The binder, an antibody Fv, covered a surface of the large ribosomal subunit protein uL14c made mostly of loops, with a helix and a little strand alongside. One loop presented an arginine and a phenylalanine close together, while the helix offered leucines, a lysine and a serine.

Target sequence: MIQPQSFLNVADNTGARKLMCIRVLNSSRKQTASLGDIILGVVKEAIPNMSVKKSEIVRAVIIRTSKSTRRAKHGGMSIRFDENAAVLINKEGLPRGTRIFGPVARELRDKHFLKILSLASEVV

Starting Fv: VH: QVQLVQSGAEVKKPGASVKVSCKASGYNFTDGQMHWVRQAPGQGLEWMGRIDPYYGGTKYAPRLQDRVTMTRDTSTSTVYMELSSLRSEDTAVYYCARNSHKTFTFYWGQGTTVTVSS VL: DVVMTQSPLSLPVTLGQPASISCKSSQSVDDPRGKSALHWFQQRPGQSPRRLIYKASNRASGVPDRFSGSGSGTDFTLKISRVEAEDVGVYYCMQVLFDPVTFGQGTRLEIK

The predicted pose of the binder on its target:
Amino acid sequence: MIQPQSFLNVADNTGARKLMCIRVLNSSRKQTASLGDIILGVVKEAIPNMSVKKSEIVRAVIIRTSKSTRRAKHGGMSIRFDENAAVLINKEGLPRGTRIFGPVARELRDKHFLKILSLASEVV
Amino acid sequence: QVQLVQSGAEVKKPGASVKVSCKASGYNFTDGQMHWVRQAPGQGLEWMGRIDPYYGGTKYAPRLQDRVTMTRDTSTSTVYMELSSLRSEDTAVYYCARNSHKTFTFYWGQGTTVTVSS
Amino acid sequence: DVVMTQSPLSLPVTLGQPASISCKSSQSVDDPRGKSALHWFQQRPGQSPRRLIYKASNRASGVPDRFSGSGSGTDFTLKISRVEAEDVGVYYCMQVLFDPVTFGQGTRLEIK
Repeated sequence: MIQPQSFLNVADNTGARKLMCIRVLNSSRKQTASLGDIILGVVKEAIPNMSVKKSEIVRAVIIRTSKSTRRAKHGGMSIRFDENAAVLINKEGLPRGTRIFGPVARELRDKHFLKILSLASEVV
Repeated sequence: QVQLVQSGAEVKKPGASVKVSCKASGYNFTDGQMHWVRQAPGQGLEWMGRIDPYYGGTKYAPRLQDRVTMTRDTSTSTVYMELSSLRSEDTAVYYCARNSHKTFTFYWGQGTTVTVSS
Repeated sequence: DVVMTQSPLSLPVTLGQPASISCKSSQSVDDPRGKSALHWFQQRPGQSPRRLIYKASNRASGVPDRFSGSGSGTDFTLKISRVEAEDVGVYYCMQVLFDPVTFGQGTRLEIK
């Protein structure tokens, strides 16, 4: 689960590389976020001279988590990834980049992040 | 199979505008982005910009941003590129190209020749 | 913008001989998962560009195995093991990691 001060890799081509979670933005009763949840984060690493800068406050959607997520639709099977990863989004929930790197969790379809899914090479 | 079919050749005078169409088939039109690239006679490839057909968002090359407009019509799976205030140096072949999200390479249209003569 | 520099710009080759084209980028075009967003296109005379190599080293469908690509980071190479008459044309590299997309200047391959 992702919480304030959690670090995530940025899996898009905005120029941001690393993100630290500041706050979970969804109306969750918990202070934690999982696949398909939106967070507010601060950019901790970025490629110089790109549209997204270090220390910028950004909105992001979680596309991968290293901690297991239970999936009732698949007979109660769980999924986990080798990293925590997120994609930067605008206020409308659309990706800020034009490419998404690595697999995207199927949970994003249930959360209606259809454009992010259309940019993904693999949905798991 | 991906197919991109562009509108026919055009001859224009300086100061006029041209609108080139690109009709897509063989894939989900709203997936990925559509790019426009031009090639002056004997020259290399010049990126003009792109449009995301999902929501219509665009980005244009800085050299052209004051004169280029890209739009799409999702009901016909067609992207349009309009270039205004034409100059003789705008004489080129104009290509649309779809960025494949799986391979990240371009699928190219057949090209549209635009000739700007004084 | 990422500058893509090809060399040579003109490449006369004898039929059956190998050819090699270099493409260098002003910054790395490797994505965070280690894949190069570097592609090669072939443009035969009078035709639109066609896909040749994608992600630095993968041949596109229908491309003969005499074409190969290699490299990572900032340095990339396209090789033709034995040049045939149908290989005449201009070859371009392209990076697509960064927006805007940028192209090399092109390398004109001709038969001596």

HC and LC mark the binder's heavy and light chains, and residues without either prefix belong to the target. Numbering is sequential along each chain and follows no antibody scheme. Every structure and every effect on binding described here was computed, not measured. Each variant was compared with the baseline, meaning the best design at that point.

HC F104R replaced a CDR-H3 phenylalanine that lay against R99. It was predicted to weaken binding greatly. The variant could not be placed reliably on the target, so its contacts were unknown, but trading an aromatic ring for a positive charge beside another arginine probably turned a favorable contact into a repulsive one.

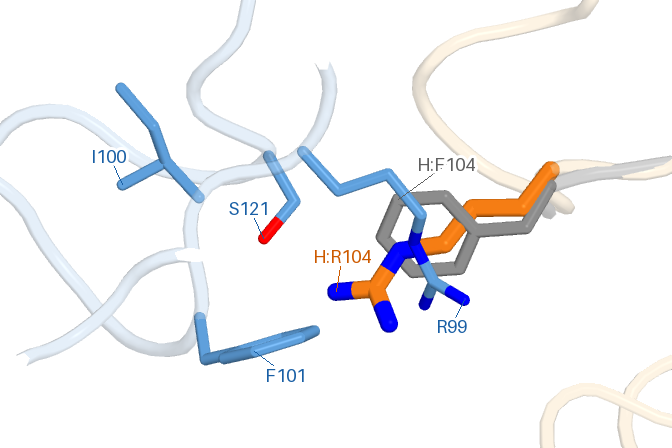
HC F104R overlaid on the baseline pose near R99, I100, F101 and S121, with the old side chain gray, the new one orange and target residues blue. Only one of the repeated predictions is pictured each time, with dashes for its possible hydrogen bonds; the text counts only contacts that most of the models share.

HC G32L added a branched side chain in CDR-H1, where glycine only grazed K115, S118 and L119 on the helix. The result was a large predicted loss, with no dependable binding geometry. Glycine's small size may have been what let this loop approach the helix.

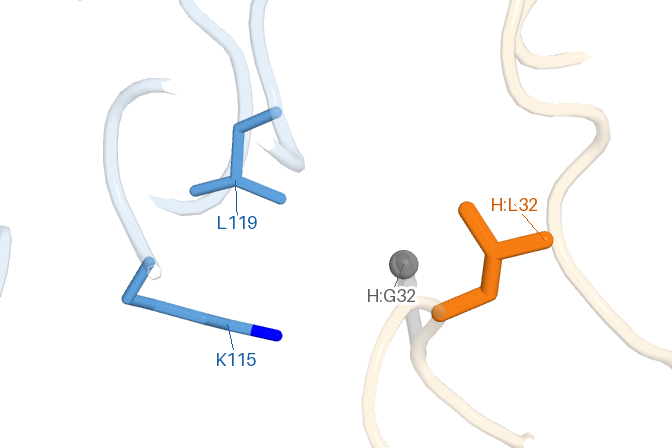
HC G32L beside target residues K115 and L119.

LC R33L changed a CDR-L1 arginine that formed a salt bridge with E83 and rested on F101 and G102, although it also sat near the like charge of R64. The mutation was predicted to be harmful. The resulting pose was uncertain, but leucine cannot form a salt bridge, which may account for the loss.

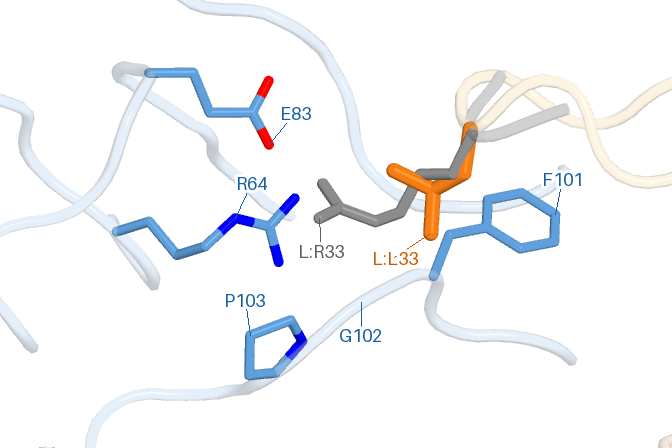
LC R33L with R64, E83, F101, G102 and P103 of the target.

LC D30V put valine in place of a CDR-L1 aspartate that had only a glancing contact with R17. Predicted binding fell sharply, and the modelled complex was unreliable. So slight a contact did not explain the result; the aspartate may have helped shape the loop or complemented nearby positive charge.

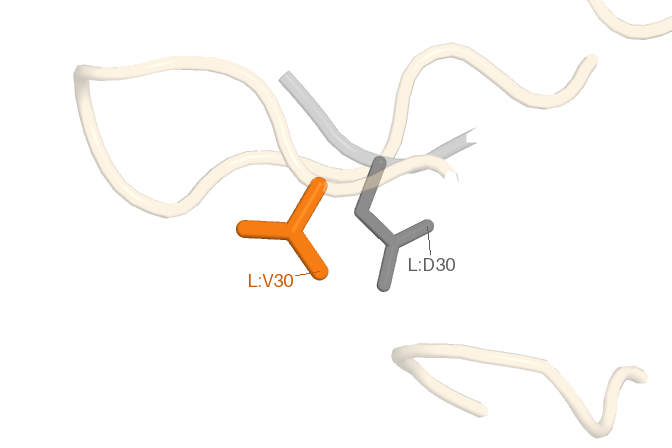
LC D30V, with no target residue close enough to be drawn.

LC P32F exchanged the CDR-L1 proline that sat against F101 for a larger, aromatic residue. This was predicted to be very harmful. No trustworthy pose emerged. Proline restricts the backbone as well as supplying a compact nonpolar surface, and phenylalanine may have loosened the loop or crowded the site.

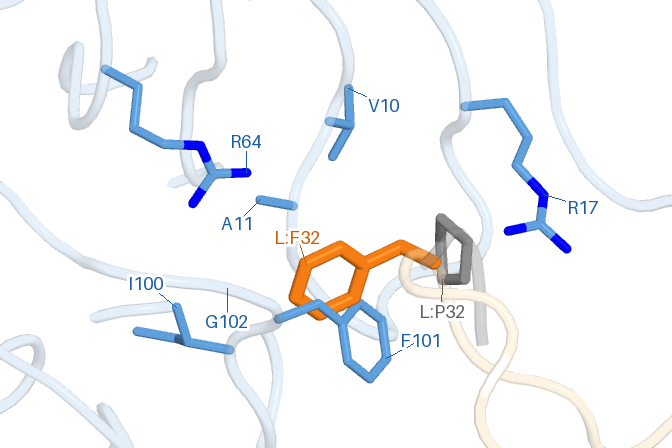
LC P32F overlaid on the baseline pose, among target residues including R17, R64, I100, F101 and G102.

LC F98I altered the CDR-L3 phenylalanine that contacted I47 and M50. The predicted loss was large, and the variant's position on the target was left in doubt. Since isoleucine is also hydrophobic, this patch probably needed the reach or flat shape of the ring. The starting design remained the baseline.

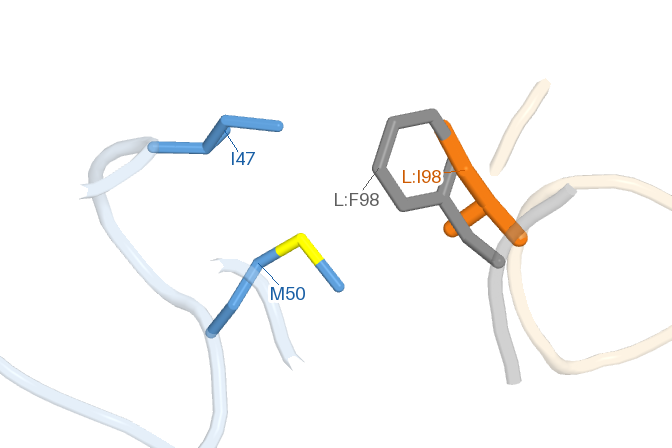
LC F98I next to I47 and M50 of the target.

HC F104W enlarged the aromatic residue lying against R99. It was predicted to strengthen binding greatly and was carried into the baseline. Tryptophan contacted F101 as well as R99, and HC Q33 gained a hydrogen bond to R99. The broader ring likely helped by spanning both target side chains, and its electron-rich face suits a neighboring positive charge. That reading also fitted the poor prediction for arginine here.

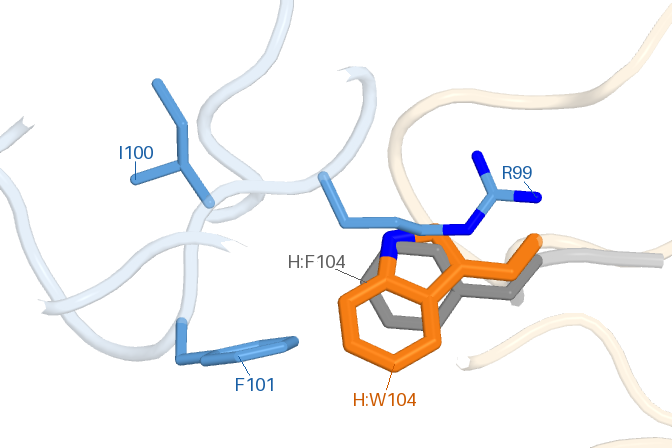
HC F104W with target residues R99, I100 and F101.

HC D52G removed a CDR-H2 side chain that leaned on K115 and formed a salt bridge with it. Against the new baseline, this brought a large predicted loss. Glycine scarcely reached K115, and hydrogen bonds disappeared between the HC G32 backbone and K115, and from HC Q33 to R99 and the T98 backbone. Emptying the position seemed to unsettle neighboring CDR-H1, so the cost could not be assigned to charge alone.

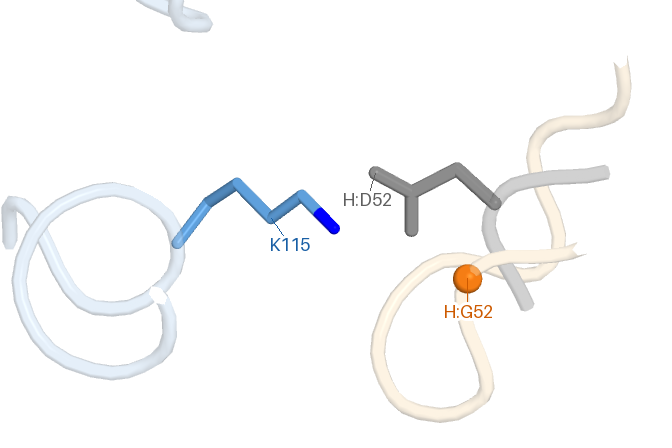
HC D52G beside K115 of the target.

LC D31L substituted leucine for a CDR-L1 aspartate in contact with F101. Binding was predicted to be much weaker, and no reliable arrangement of the complex was found. Leucine would ordinarily suit a phenylalanine neighbor, so the contact did not explain this. The aspartate's charge or shape may have mattered to the loop's conformation.

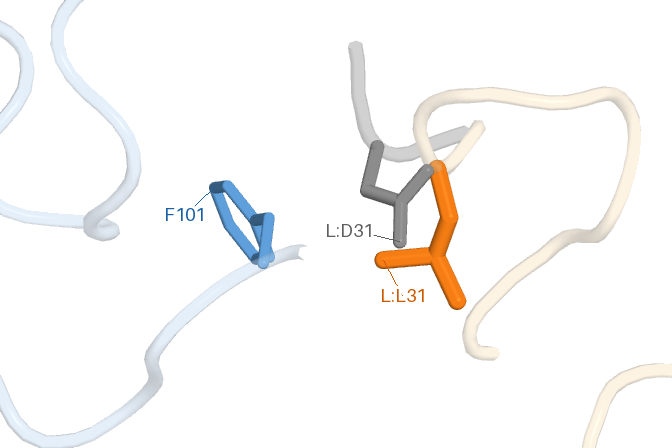
LC D31L overlaid on the baseline pose, next to target residue F101.

HC G32R introduced a long, charged side chain at the glycine, whose backbone was hydrogen-bonded to K115 in this baseline. The mutation was predicted to be severely harmful. Arginine made a hydrogen bond to the S118 backbone, but HC Q33 lost its bond to the T98 backbone, HC H101 left L119, and LC V96 lost its backbone bond to R99. As with leucine, bulk here probably kept the binder from seating closely.

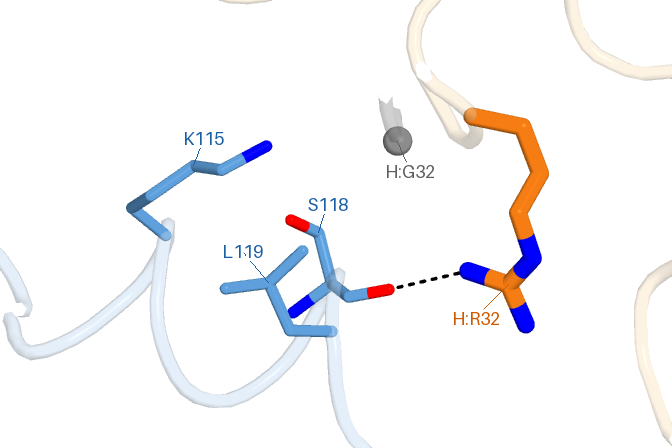
HC G32R with K115, S118 and L119 of the target.

LC D31K reversed the charge of the aspartate that touched F101. It was predicted to weaken binding. Lysine found no lasting partner on the target, LC R33 gave up F101 and came against R64, and the backbone bond from HC G32 to K115 was lost. Taken with the leucine variant, this suggested that the aspartate helped organize CDR-L1, perhaps by positioning LC R33.

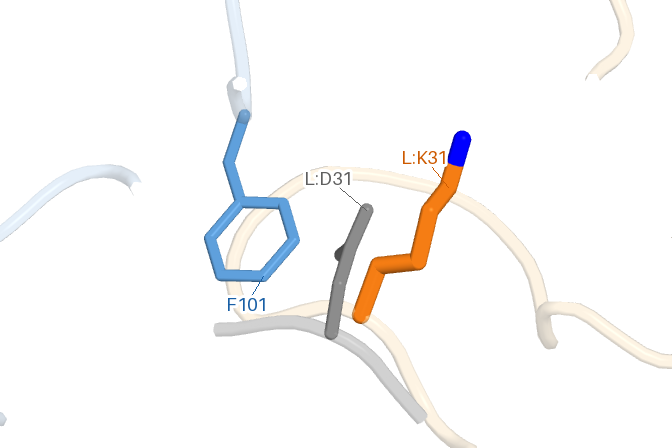
LC D31K near target residue F101.

HC N99D placed a negative charge on a CDR-H3 residue that was hydrogen-bonded to the target's R99. The change was predicted to be helpful and joined HC F104W in the baseline. The hydrogen bond became a salt bridge, while HC Q33 lost its bonds to R99 and the T98 backbone. Aspartate has nearly the shape of asparagine, and the added charge attraction apparently outweighed those losses.

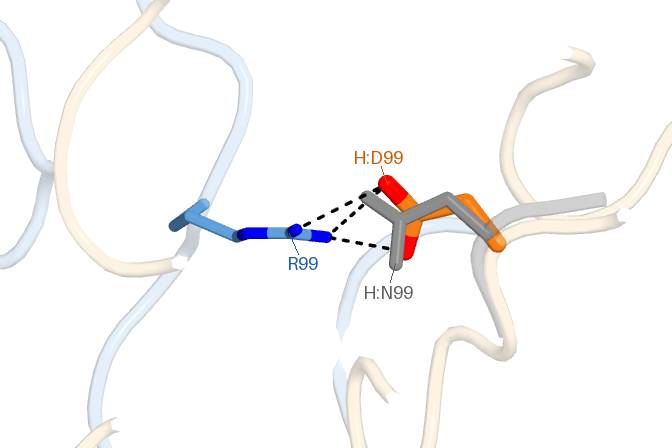
HC N99D beside the target's R99.

HC D52I swapped the aspartate that touched and formed a salt bridge with K115 for a branched hydrophobic residue. This gave a predicted gain, and the variant became the baseline. Isoleucine settled against L119, HC Y54 reached S118, HC G32 formed a backbone-to-backbone hydrogen bond with S118, and HC Q33 recovered its bond to the T98 backbone. Set beside the glycine result, this suggested that the position needed a side chain to fill it, and that nonpolar contact with the helix could more than replace the salt bridge.

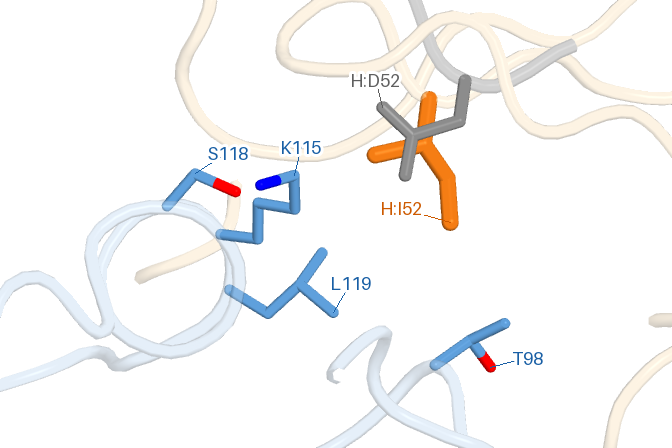
HC D52I among target residues T98, K115, S118 and L119.

LC R33S shortened the arginine that paired with E83, covered F101 and G102, and lay near R64. A predicted loss followed. Serine held no consistent target contact, and the hydrogen bonds from HC G32 to S118 and HC Q33 to T98 were lost. HC H101 gained contact with A120 and a bond to its backbone, and LC V96 came against R99, but these apparently could not make up for the arginine's reach and charge.

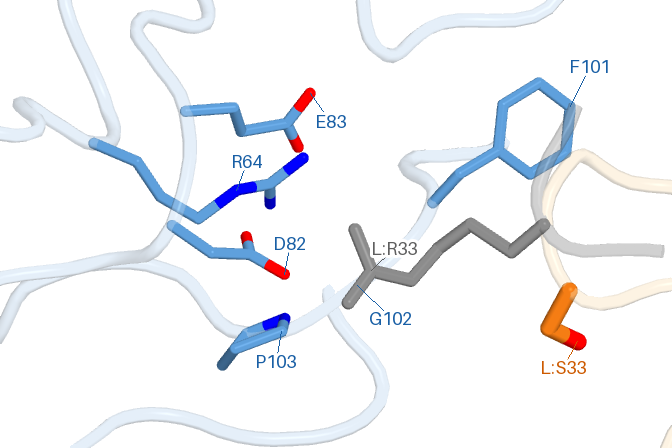
LC R33S with R64, D82, E83, F101, G102 and P103 of the target.

HC H101S replaced a CDR-H3 histidine resting on L119. It was predicted to be harmless but offered no advantage, so the baseline kept histidine. Serine still touched L119 and added a hydrogen bond to the A120 backbone, which may have offset the missing ring.

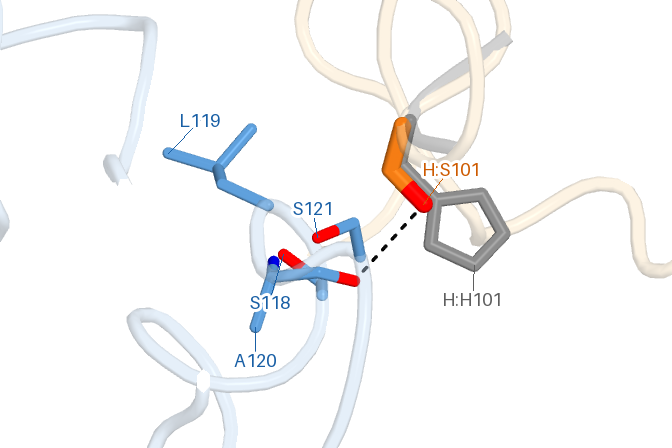
HC H101S near target residues S118, L119, A120 and S121.

HC D31S removed the charge from a CDR-H1 residue that by then only brushed S118. Predicted binding was essentially unchanged, and the mutation was not kept. Serine made the same faint contact, suggesting that this side chain contributed little.

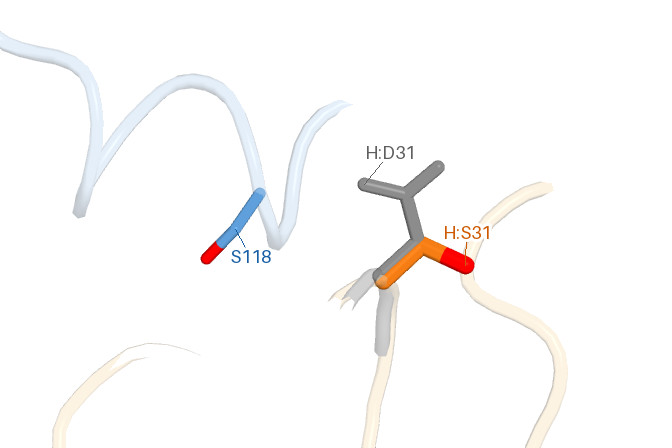
HC D31S beside S118 of the target.

LC R33T put a small, branched polar residue in place of the arginine spanning E83, F101 and G102. It was predicted to be harmful and was not adopted. Threonine made no persistent contact with the target, although HC H101 gained contact with A120 and LC V96 lay against R99. With leucine and serine also unfavorable, the arginine's salt bridge and long side chain seemed worth more than any repulsion from R64.

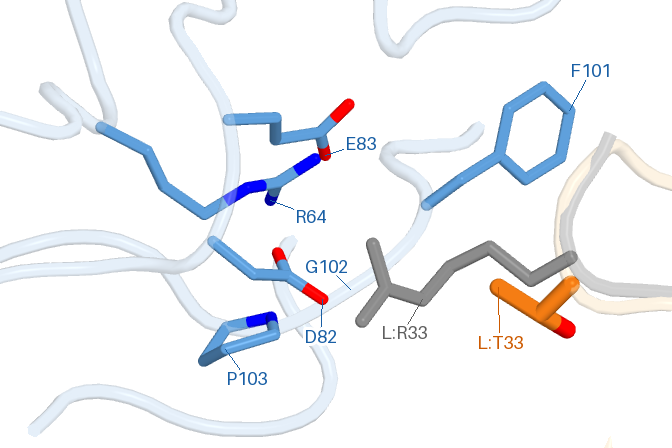
LC R33T among target residues R64, D82, E83, F101, G102 and P103.

The best design overall carried HC F104W, HC N99D and HC D52I. It showed a large predicted gain over the start, and its interface was modelled with confidence.

Final Fv: VH: QVQLVQSGAEVKKPGASVKVSCKASGYNFTDGQMHWVRQAPGQGLEWMGRIIPYYGGTKYAPRLQDRVTMTRDTSTSTVYMELSSLRSEDTAVYYCARDSHKTWTFYWGQGTTVTVSS VL: DVVMTQSPLSLPVTLGQPASISCKSSQSVDDPRGKSALHWFQQRPGQSPRRLIYKASNRASGVPDRFSGSGSGTDFTLKISRVEAEDVGVYYCMQVLFDPVTFGQGTRLEIK

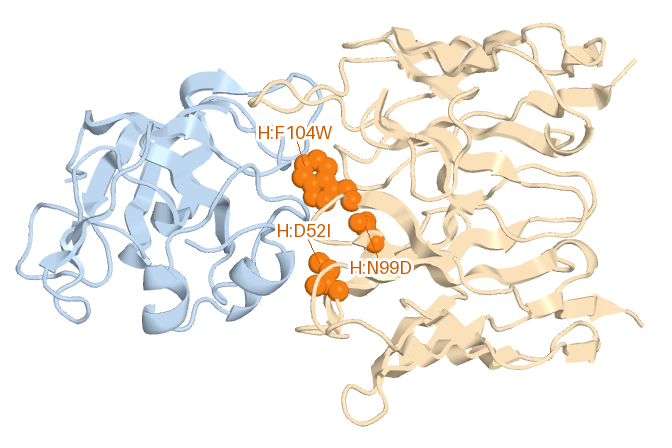
The whole final complex, with the target pale blue, the binder pale orange and the side chains that differ from the start as orange spheres.

The predictions favored a binder built around the target's R99 and F101, with a broad aromatic ring at HC 104 touching both and an aspartate at HC 99 pairing with R99. LC D31, LC P32 and LC L97 also lay against F101, as did LC R33, whose long, positive side chain reached E83. The I47 and M50 patch favored phenylalanine over isoleucine at LC 98. Along the helix, the preferred residues were glycine at HC 32 and a hydrophobic isoleucine at HC 52, against L119. HC Y54 and HC Y55 covered more of the helix and the L94 and P95 loop, though neither was varied.

Serine was tolerated at HC 31 and HC 101. The changes to avoid, according to the predictions, were bulk at HC 32, loss of the side chain at HC 52, positive charge at HC 104, and substitutions from LC D30 through LC R33, where every mutation tried was predicted to weaken binding even when the original residue hardly met the target.